The starting design is an 88-residue minibinder modelled against ClpS, the ATP-dependent Clp protease adapter protein, from a Deltaproteobacteria bacterium.

Target sequence: MADQTTFKPKTQTKTQLKHPKQYQVLLHNDDFTPREFVVHVLEVVFHKGQEISIQIMWQAHQHGVAVVGSYSLQEAETKVDKVHDMAQHEGYPLMFSLREL

Starting design: SWIELLKIESVSKDVVLNRALEVLREYGFAQHKKVIEIAFSILEKEGEGSIIVIQRRRLPSGDMILRVRPEAKKEGGKIVWRARVRKQ

The two are predicted to dock like this:
């Protein structure tokens, strides 16, 4: 069976979608944010499982910084803004950053 | 809309870092300076790249958002350091 191609009038002035540039979200260690709060935001904002969230938290504790995941810029900024808002509400200095890949 | 507070380039890491930290201090974000220092350390270790640090501060008039973007780029066998700082 041959493929069917629908004929459409050509209008080629629209922007083509590009592959979104990816950014790595980094979790920074600090001495004031409770470990359970770090695990909590990794679970509820970044949707990490509990075991992975504990591992990421521990990596940040051991090395000063840990990789959380990779996302488009828009998604990474949205998630990081959410976590920073949550941390600010509790008075914690918890910080995430974005590394361009 | 974003307001550009700093756009700097130098072959000296410390020049770029110290100017970025000065802006943080001026806009009430000094408590986050260690994250910026760590970002520069990561870029120095890797020899190239870009990191974005987004910081939010609540004010009666609404939130102030500071976006700090340190960058390192290999150019002609040397590392050129850049930083852009913008406020929303």
């Amino acid at each position: 069976m041959a493929d069917q191609t629908t004929f459409k009038p050509k209008t080629q002035t629209k922007t083509q979608l590009k592959h979104p540039k990816q950014y790595q979200v980094l979790l920074h260690n600090d001495d004031f944010t409770p470990r359970e709060f770090v695990v909590h935001v990794l679970e509820v904002v970044f949707h990490k499982g509990q075991e992975i969230s504990i591992q990421i938290m521990w990596q940040a504790h051991q090395h000063g910084v840990a990789v959380v995941g990779s996302y488009s810029l828009q998604e990474a900024e949205t998630k990081v803004d959410k976590v920073h808002d949550m941390a600010q509400h509790e008075g914690y200095p918890l910080m995430f950053s974005l590394r361009e890949l | 809309s974003w307001i550009e507070l700093l756009k700097i380039e130098s072959v000296s890491k410390d020049v770029v870092l110290n100017r970025a930290l000065e802006v943080l201090r001026e806009y009430g974000f000094a408590q986050h300076k260690k994250v910026i220092e760590i970002a520069f350390s990561i870029l120095e270790k890797e020899g190239e790249g870009s990191i974005i640090v987004i910081q939010r501060r609540r004010l009666p008039s609404g939130d102030m958002i500071l976006r700090v973007r340190p960058e390192a780029k290999k150019e002609g066998g040397k590392i050129v350091w850049r930083a852009r700082v913008r406020k929303q």

All structures and outcomes here are computed, so stronger and weaker refer to predictions, not measured affinities.

The binder rests on the target through a helix and two strands. Along its second helix, Val35 and Ile38 meet target His28, while Ile42 and Glu46 lie against target Arg99, with Glu46 forming a salt bridge. Binder Val35 and the loop residue His32 also cover target Met95.

On the binder's second strand, Ser50 and Ile52 pair backbone to backbone with target Glu100 and Leu98, and Ile51 leans on target Arg99. Binder Arg56, Arg58, Arg67 and Arg69 form salt bridges with target Asp81, Asp85, Glu77 and Glu100, respectively.

Each design makes swaps in the best binder so far, called the template, and is compared with it.

## Design 1: H32Y and I51D

With H32Y and I51D, predicted binding is much weaker. The original histidine touches target Met95 and the isoleucine target Arg99, but the variant has no reliable placement. Aspartate might seem a good partner for arginine, yet it may sacrifice packing against arginine's hydrocarbon stem. Either swap could be responsible.

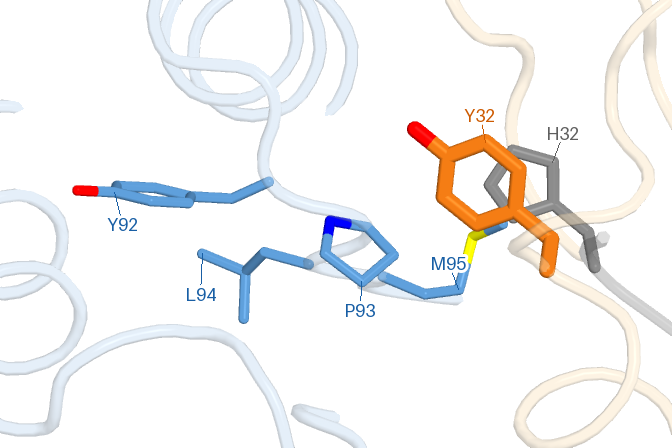
H32Y beside target Tyr92, Pro93, Leu94 and Met95, with the old side chain gray, the new one orange and target residues blue. Only one of the repeated predictions is pictured each time, with dashes for its possible hydrogen bonds; a bond that most other predictions lack is treated as absent in the text.

## Design 2: E46D and R67Q

Swapping in E46D and R67Q weakens predicted binding. Both alter salt-bridging residues: aspartate shortens the reach toward target Arg99, and glutamine removes the charge facing target Glu77. Poorer charge pairing is plausible, though the pose is too uncertain to confirm it.

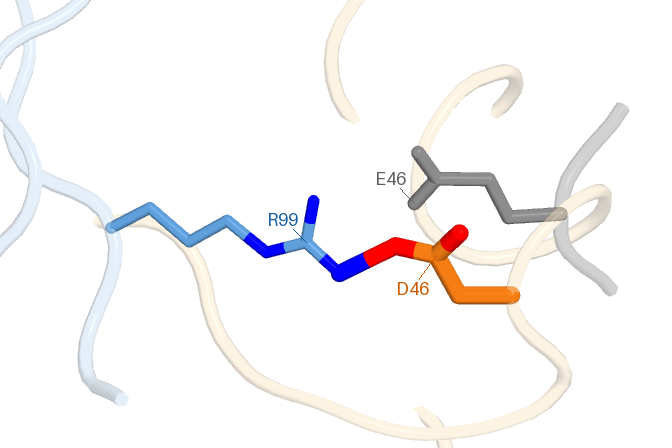
E46D beside target Arg99.

## Design 3: I38M and R56E

The pair I38M and R56E gives much weaker predicted binding, with no dependable pose. Methionine puts a longer, more flexible chain where isoleucine meets target His28. Glutamate reverses the charge facing target Asp81, probably turning attraction into repulsion.

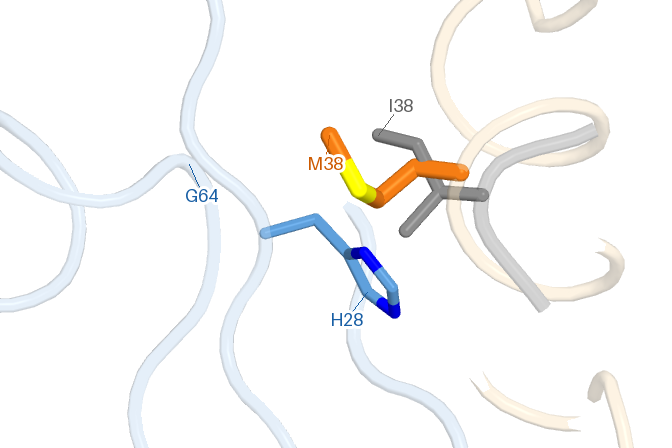
I38M near target His28 and Gly64.

## Design 4: Q55I and I79L

With Q55I and I79L, predicted binding is much stronger, and this becomes the template. Binder residue 55 only grazes target Met95 before and after, and residue 79 has no lasting target contact, so neither's contacts explain the gain.

Nearby, binder Arg56 gains a backbone hydrogen bond to target Gln88. Isoleucine branches close to the backbone and favors strands, so it may steady the binding strand, but the swaps are not tested separately.

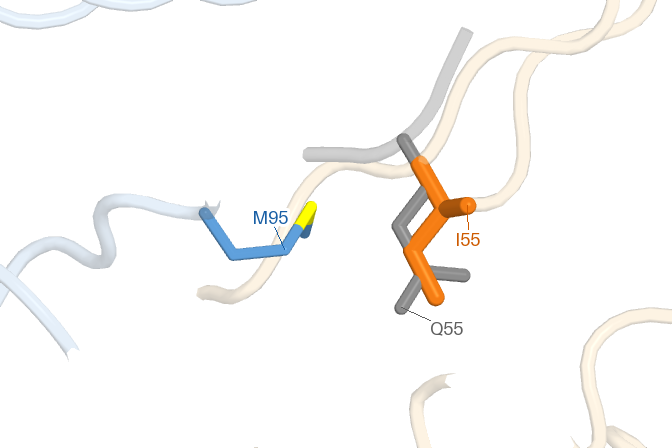
Q55I near target Met95.

## Design 5: I54V and R67L

Predicted binding weakens with I54V and R67L. Binder Ile54 rests against target Glu77 and makes a backbone hydrogen bond to target His84, whereas the smaller valine merely brushes the target. Leucine cannot keep Arg67's salt bridge to that same glutamate, so both swaps withdraw contacts from one spot.

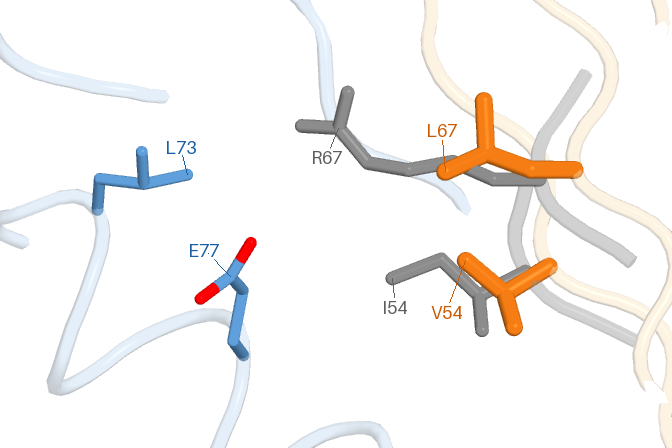
I54V and R67L near target Leu73 and Glu77.

## Design 6: H32Y and K33E

Combining H32Y with K33E makes predicted binding much weaker. Tyrosine touches target Pro93 and Met95 just as the template's histidine does, and binder residue 33 makes no steady contact either way. Contacts rearrange elsewhere, including loss of binder Arg67's bridge to target Glu77, so the cause may be indirect.

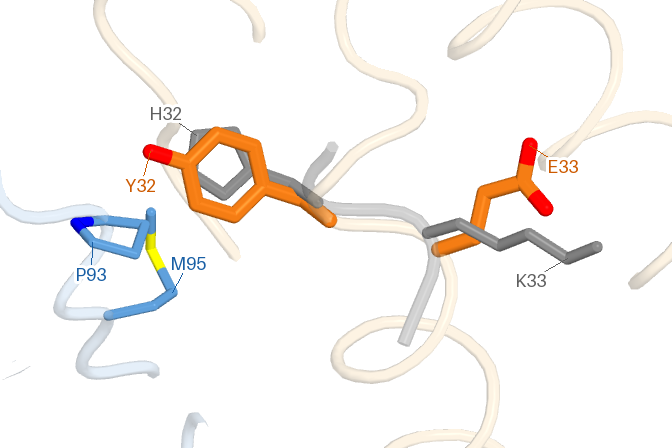
H32Y and K33E with target Pro93 and Met95.

## Design 7: H32N and I52P

After H32N and I52P, predicted binding is about the same, although the binder sits differently. Asparagine leaves target Pro93 and Met95. Proline, which has no backbone amide hydrogen, loses Ile52's hydrogen bond with target Leu98 and its contact with target Tyr23. It instead nestles against target Val80 and Leu98 and makes a backbone hydrogen bond to target His84, which may compensate. The template stays.

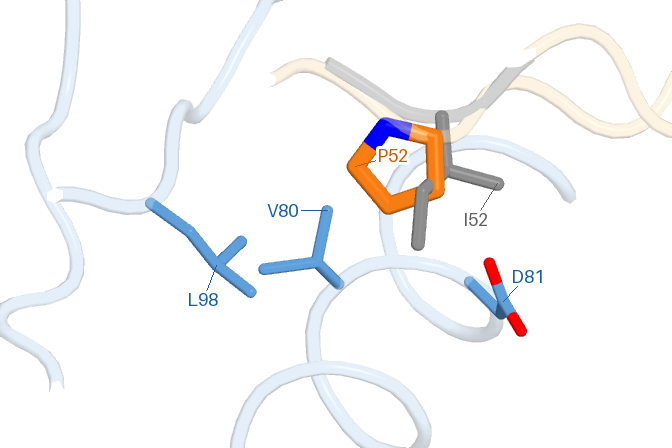
I52P near target Val80, Asp81 and Leu98, with the old binder laid onto the new pose.

## Design 8: E46D and I51F

The swaps E46D and I51F leave predicted binding essentially unchanged and are not kept. Aspartate retains the salt bridge to target Arg99 but no longer packs against it. Phenylalanine keeps isoleucine's contact with that arginine and also reaches target Leu26 and Leu98, while binder Ile42 loses its contact with target Val65. Gains and losses may cancel.

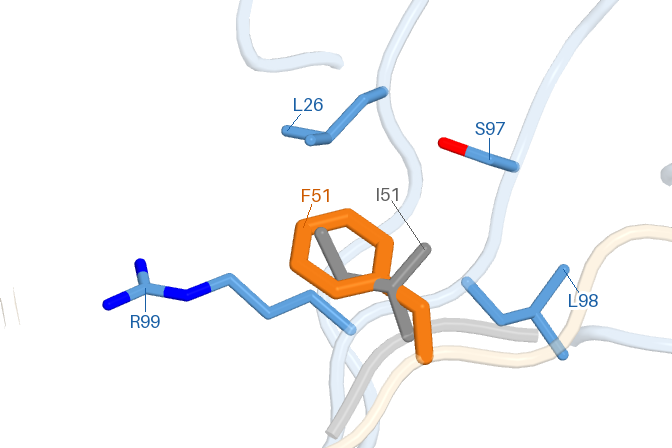
I51F among target Leu26, Ser97, Leu98 and Arg99.

## Design 9: R56Y and R69F

Predicted binding is much weaker with R56Y and R69F. Tyrosine lies against target Gln88, but Arg56's hydrogen bond there and its bridge to target Asp81 disappear. Phenylalanine offers nothing in place of the bridge to target Glu100. Neutral rings appear to be poor substitutes for positive charges opposite these acids.

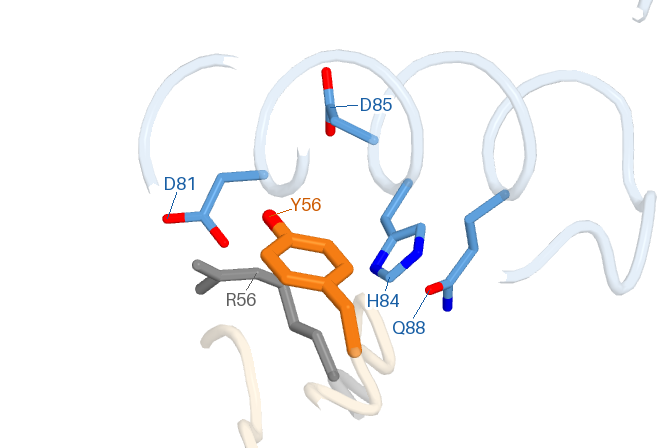
R56Y near target Asp81, His84, Asp85 and Gln88.

## Design 10: K34N and R69K

Together, K34N and R69K greatly weaken predicted binding. Binder residue 34 has no steady target contact in either form. Lysine at 69 keeps the charge but loses the bridge to target Glu100, suggesting that arginine's longer reach and broad hydrogen-bonding tip matter.

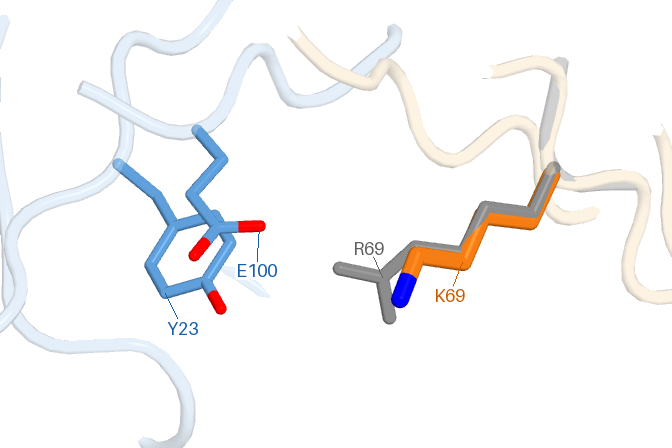
R69K near target Tyr23 and Glu100.

## Design 11: I51Y and I54V

Introducing I51Y and I54V yields much weaker predicted binding. The two isoleucines contact target Arg99 and Glu77, respectively, but their replacements cannot be placed with confidence. Phenylalanine fits at 51 in design 8, so tyrosine's hydroxyl or the shortened residue 54 is a likelier cause than ring size.

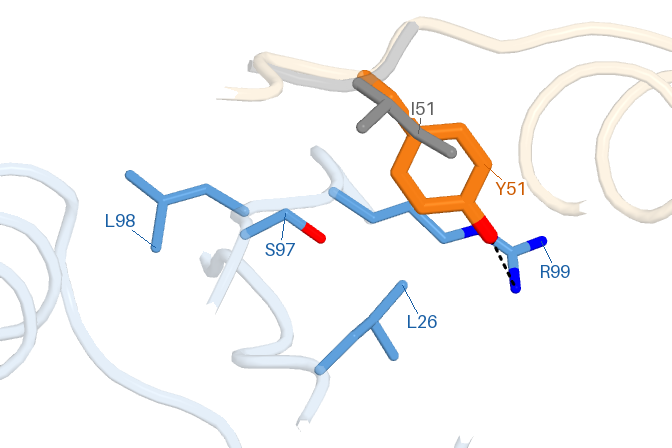
I51Y among target Leu26, Ser97, Leu98 and Arg99.

## Design 12: I38V and I52K

Predicted binding holds roughly level with I38V and I52K, and the template is retained. Valine keeps the contact with target His28 and adds target Val65. Lysine trades packing against target Tyr23 for a bridge to target Glu77, preserving the backbone bond with target Leu98. Binder position 52 seems to accept quite different side chains.

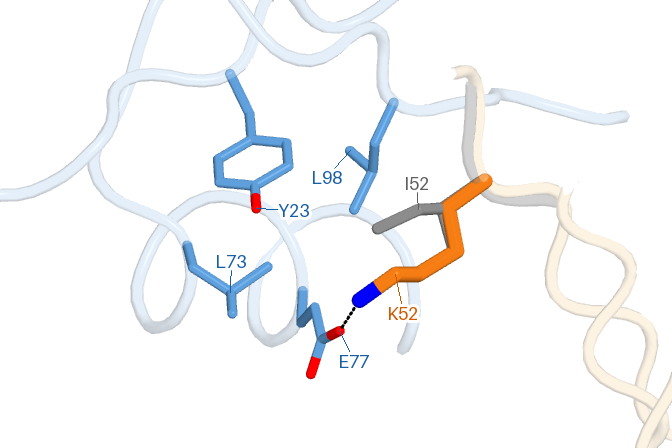
I52K near target Tyr23, Leu73, Glu77 and Leu98.

## Design 13: I51V and I52K

Pairing I51V with I52K weakens predicted binding. Lysine behaves as in design 12, and valine still touches target Arg99. However, binder Glu46 loses its bridge to that arginine, and binder Ile42 leaves target Val65. The smaller residue 51 may support the neighboring helix less well.

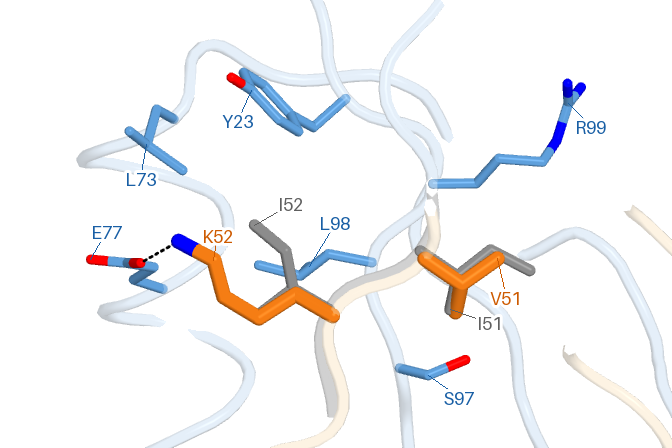
I52K and I51V with target Tyr23, Glu77, Leu98 and Arg99.

## Design 14: I51L and I54M

With I51L and I54M, predicted binding becomes much weaker. Leucine still meets target Arg99 and methionine still engages target Glu77 and His84, so local contacts offer no explanation. Binder Ile38 and Ile42 lose touch with target His28 and Val65, hinting that side-chain shape on the strand affects how the helix sits.

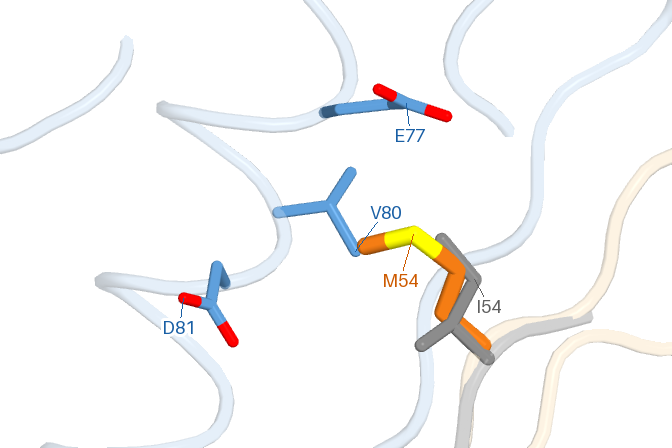
I54M near target Glu77, Val80 and Asp81.

## Design 15: V35E and R56N

Much weaker predicted binding follows V35E and R56N, and no trustworthy pose emerges. Glutamate brings a charge where valine fits against target His28 and Met95, and burying it is probably costly. Asparagine lacks the charge to bridge to target Asp81.

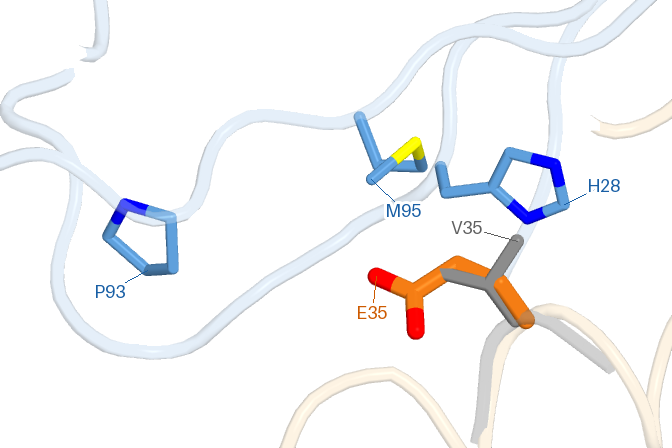
V35E near target His28, Pro93 and Met95.

## Design 16: V35Y and I42W

The swaps V35Y and I42W sharply weaken predicted binding. Tyrosine keeps target Met95 but loses target His28, while tryptophan adds Leu26 to its existing target partners, Val65 and Arg99. The binder shifts, and its Ser50 loses the backbone bond with target Glu100. The added bulk may pry the strand's end away.

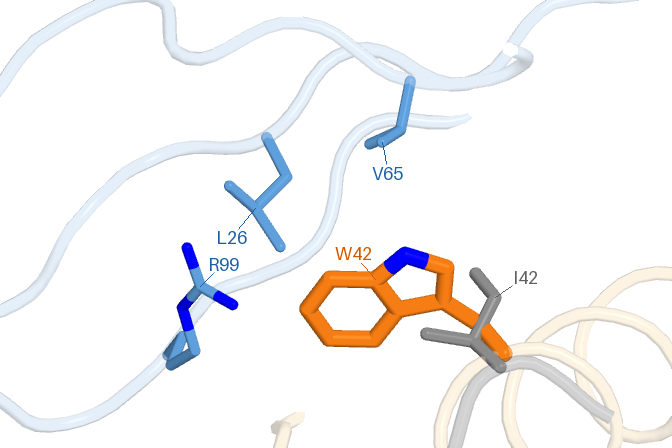
I42W near target Leu26, Val65 and Arg99, with the old binder laid onto the new pose.

## Design 17: R56L and R67E

Predicted binding is far weaker after R56L and R67E. The arginines that bridge to target Asp81 and Glu77 are gone, and the new glutamate may repel the latter. With the pose unresolved, this remains an inference.

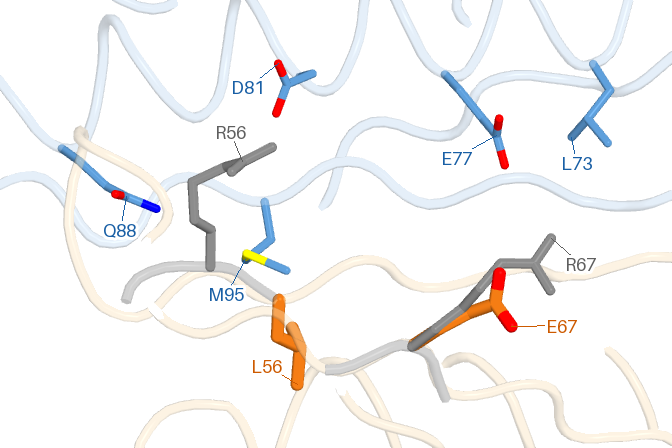
R67E and R56L near target Glu77, Asp81 and Gln88, with the variant laid onto the earlier design's pose.

## Design 18: E46D and R56F

Making E46D and R56F leaves predicted binding much weaker and the placement uncertain. Aspartate can still bridge to target Arg99 in design 8, so suspicion falls mainly on phenylalanine, which cannot pair with target Asp81 as arginine does.

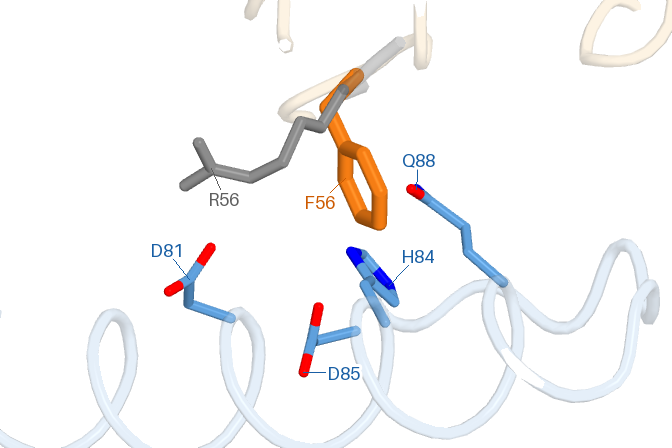
R56F near target Asp81, His84, Asp85 and Gln88, with the variant laid onto the earlier design's pose.

## Design 19: I38T and S50A

With I38T and S50A, predicted binding is stronger, and both swaps are kept. Threonine holds the contact with target His28 and adds target Val65, as valine does in design 12. Alanine preserves serine's packing and backbone bond with target Glu100, so the hydroxyl seems dispensable. A smaller residue 38 may fit better, but the contacts cannot show which swap helps.

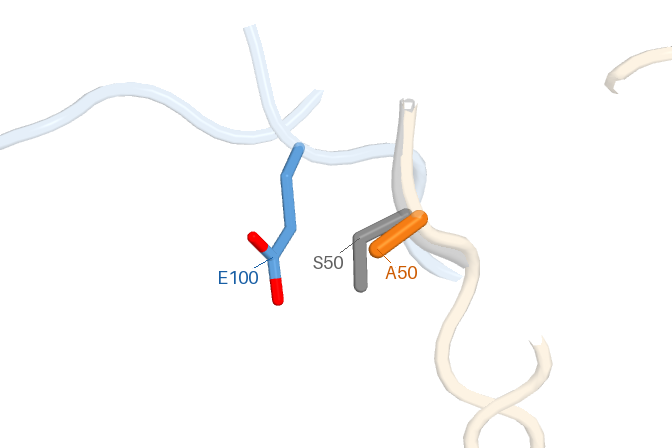
S50A beside target Glu100.

## What the predictions favor

Design 19 is the best overall, carrying I38T, S50A, Q55I and I79L. Its interface is confidently modelled, and its predicted binding is much stronger than the starting design's.

Final sequence: SWIELLKIESVSKDVVLNRALEVLREYGFAQHKKVIETAFSILEKEGEGAIIVIIRRRLPSGDMILRVRPEAKKEGGKLVWRARVRKQ

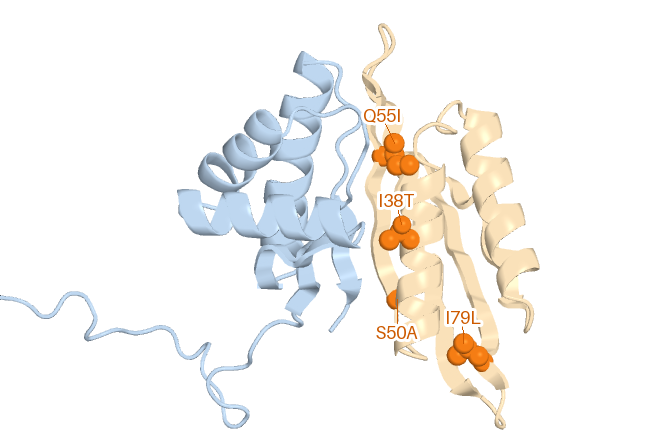
The final complex, with the target pale blue, the binder pale orange and side chains that differ from the start as orange spheres.

Because swaps always come in pairs, preferences at single positions are inferred. The predictions favor a binder strand whose backbone pairs with target Glu100 and Leu98 through positions 50 and 52. A small residue suits 50, while 52 is more permissive. Isoleucine is the safest choice at 51 and 54, and Ile55 with Leu79 is favored despite little direct contact.

Around the binder's helix, the favored arrangement is His32 and compact Val35 over target Met95, Thr38 against target His28, Ile42 against target Val65, and an acid at 46 facing target Arg99. Designs with tyrosine at 32, a charge at 35, or large rings at 35 and 42 fare poorly.

Finally, the predictions favor binder arginines at 56, 58 and 69, opposite target Asp81, Asp85 and Glu100. The evidence is broadest for 56, while 58 is never varied. Every design replacing binder Arg67 also loses ground, although its bridge is absent from the final model. Avoid neutralizing or reversing these charges, and do not assume that lysine can stand in for arginine.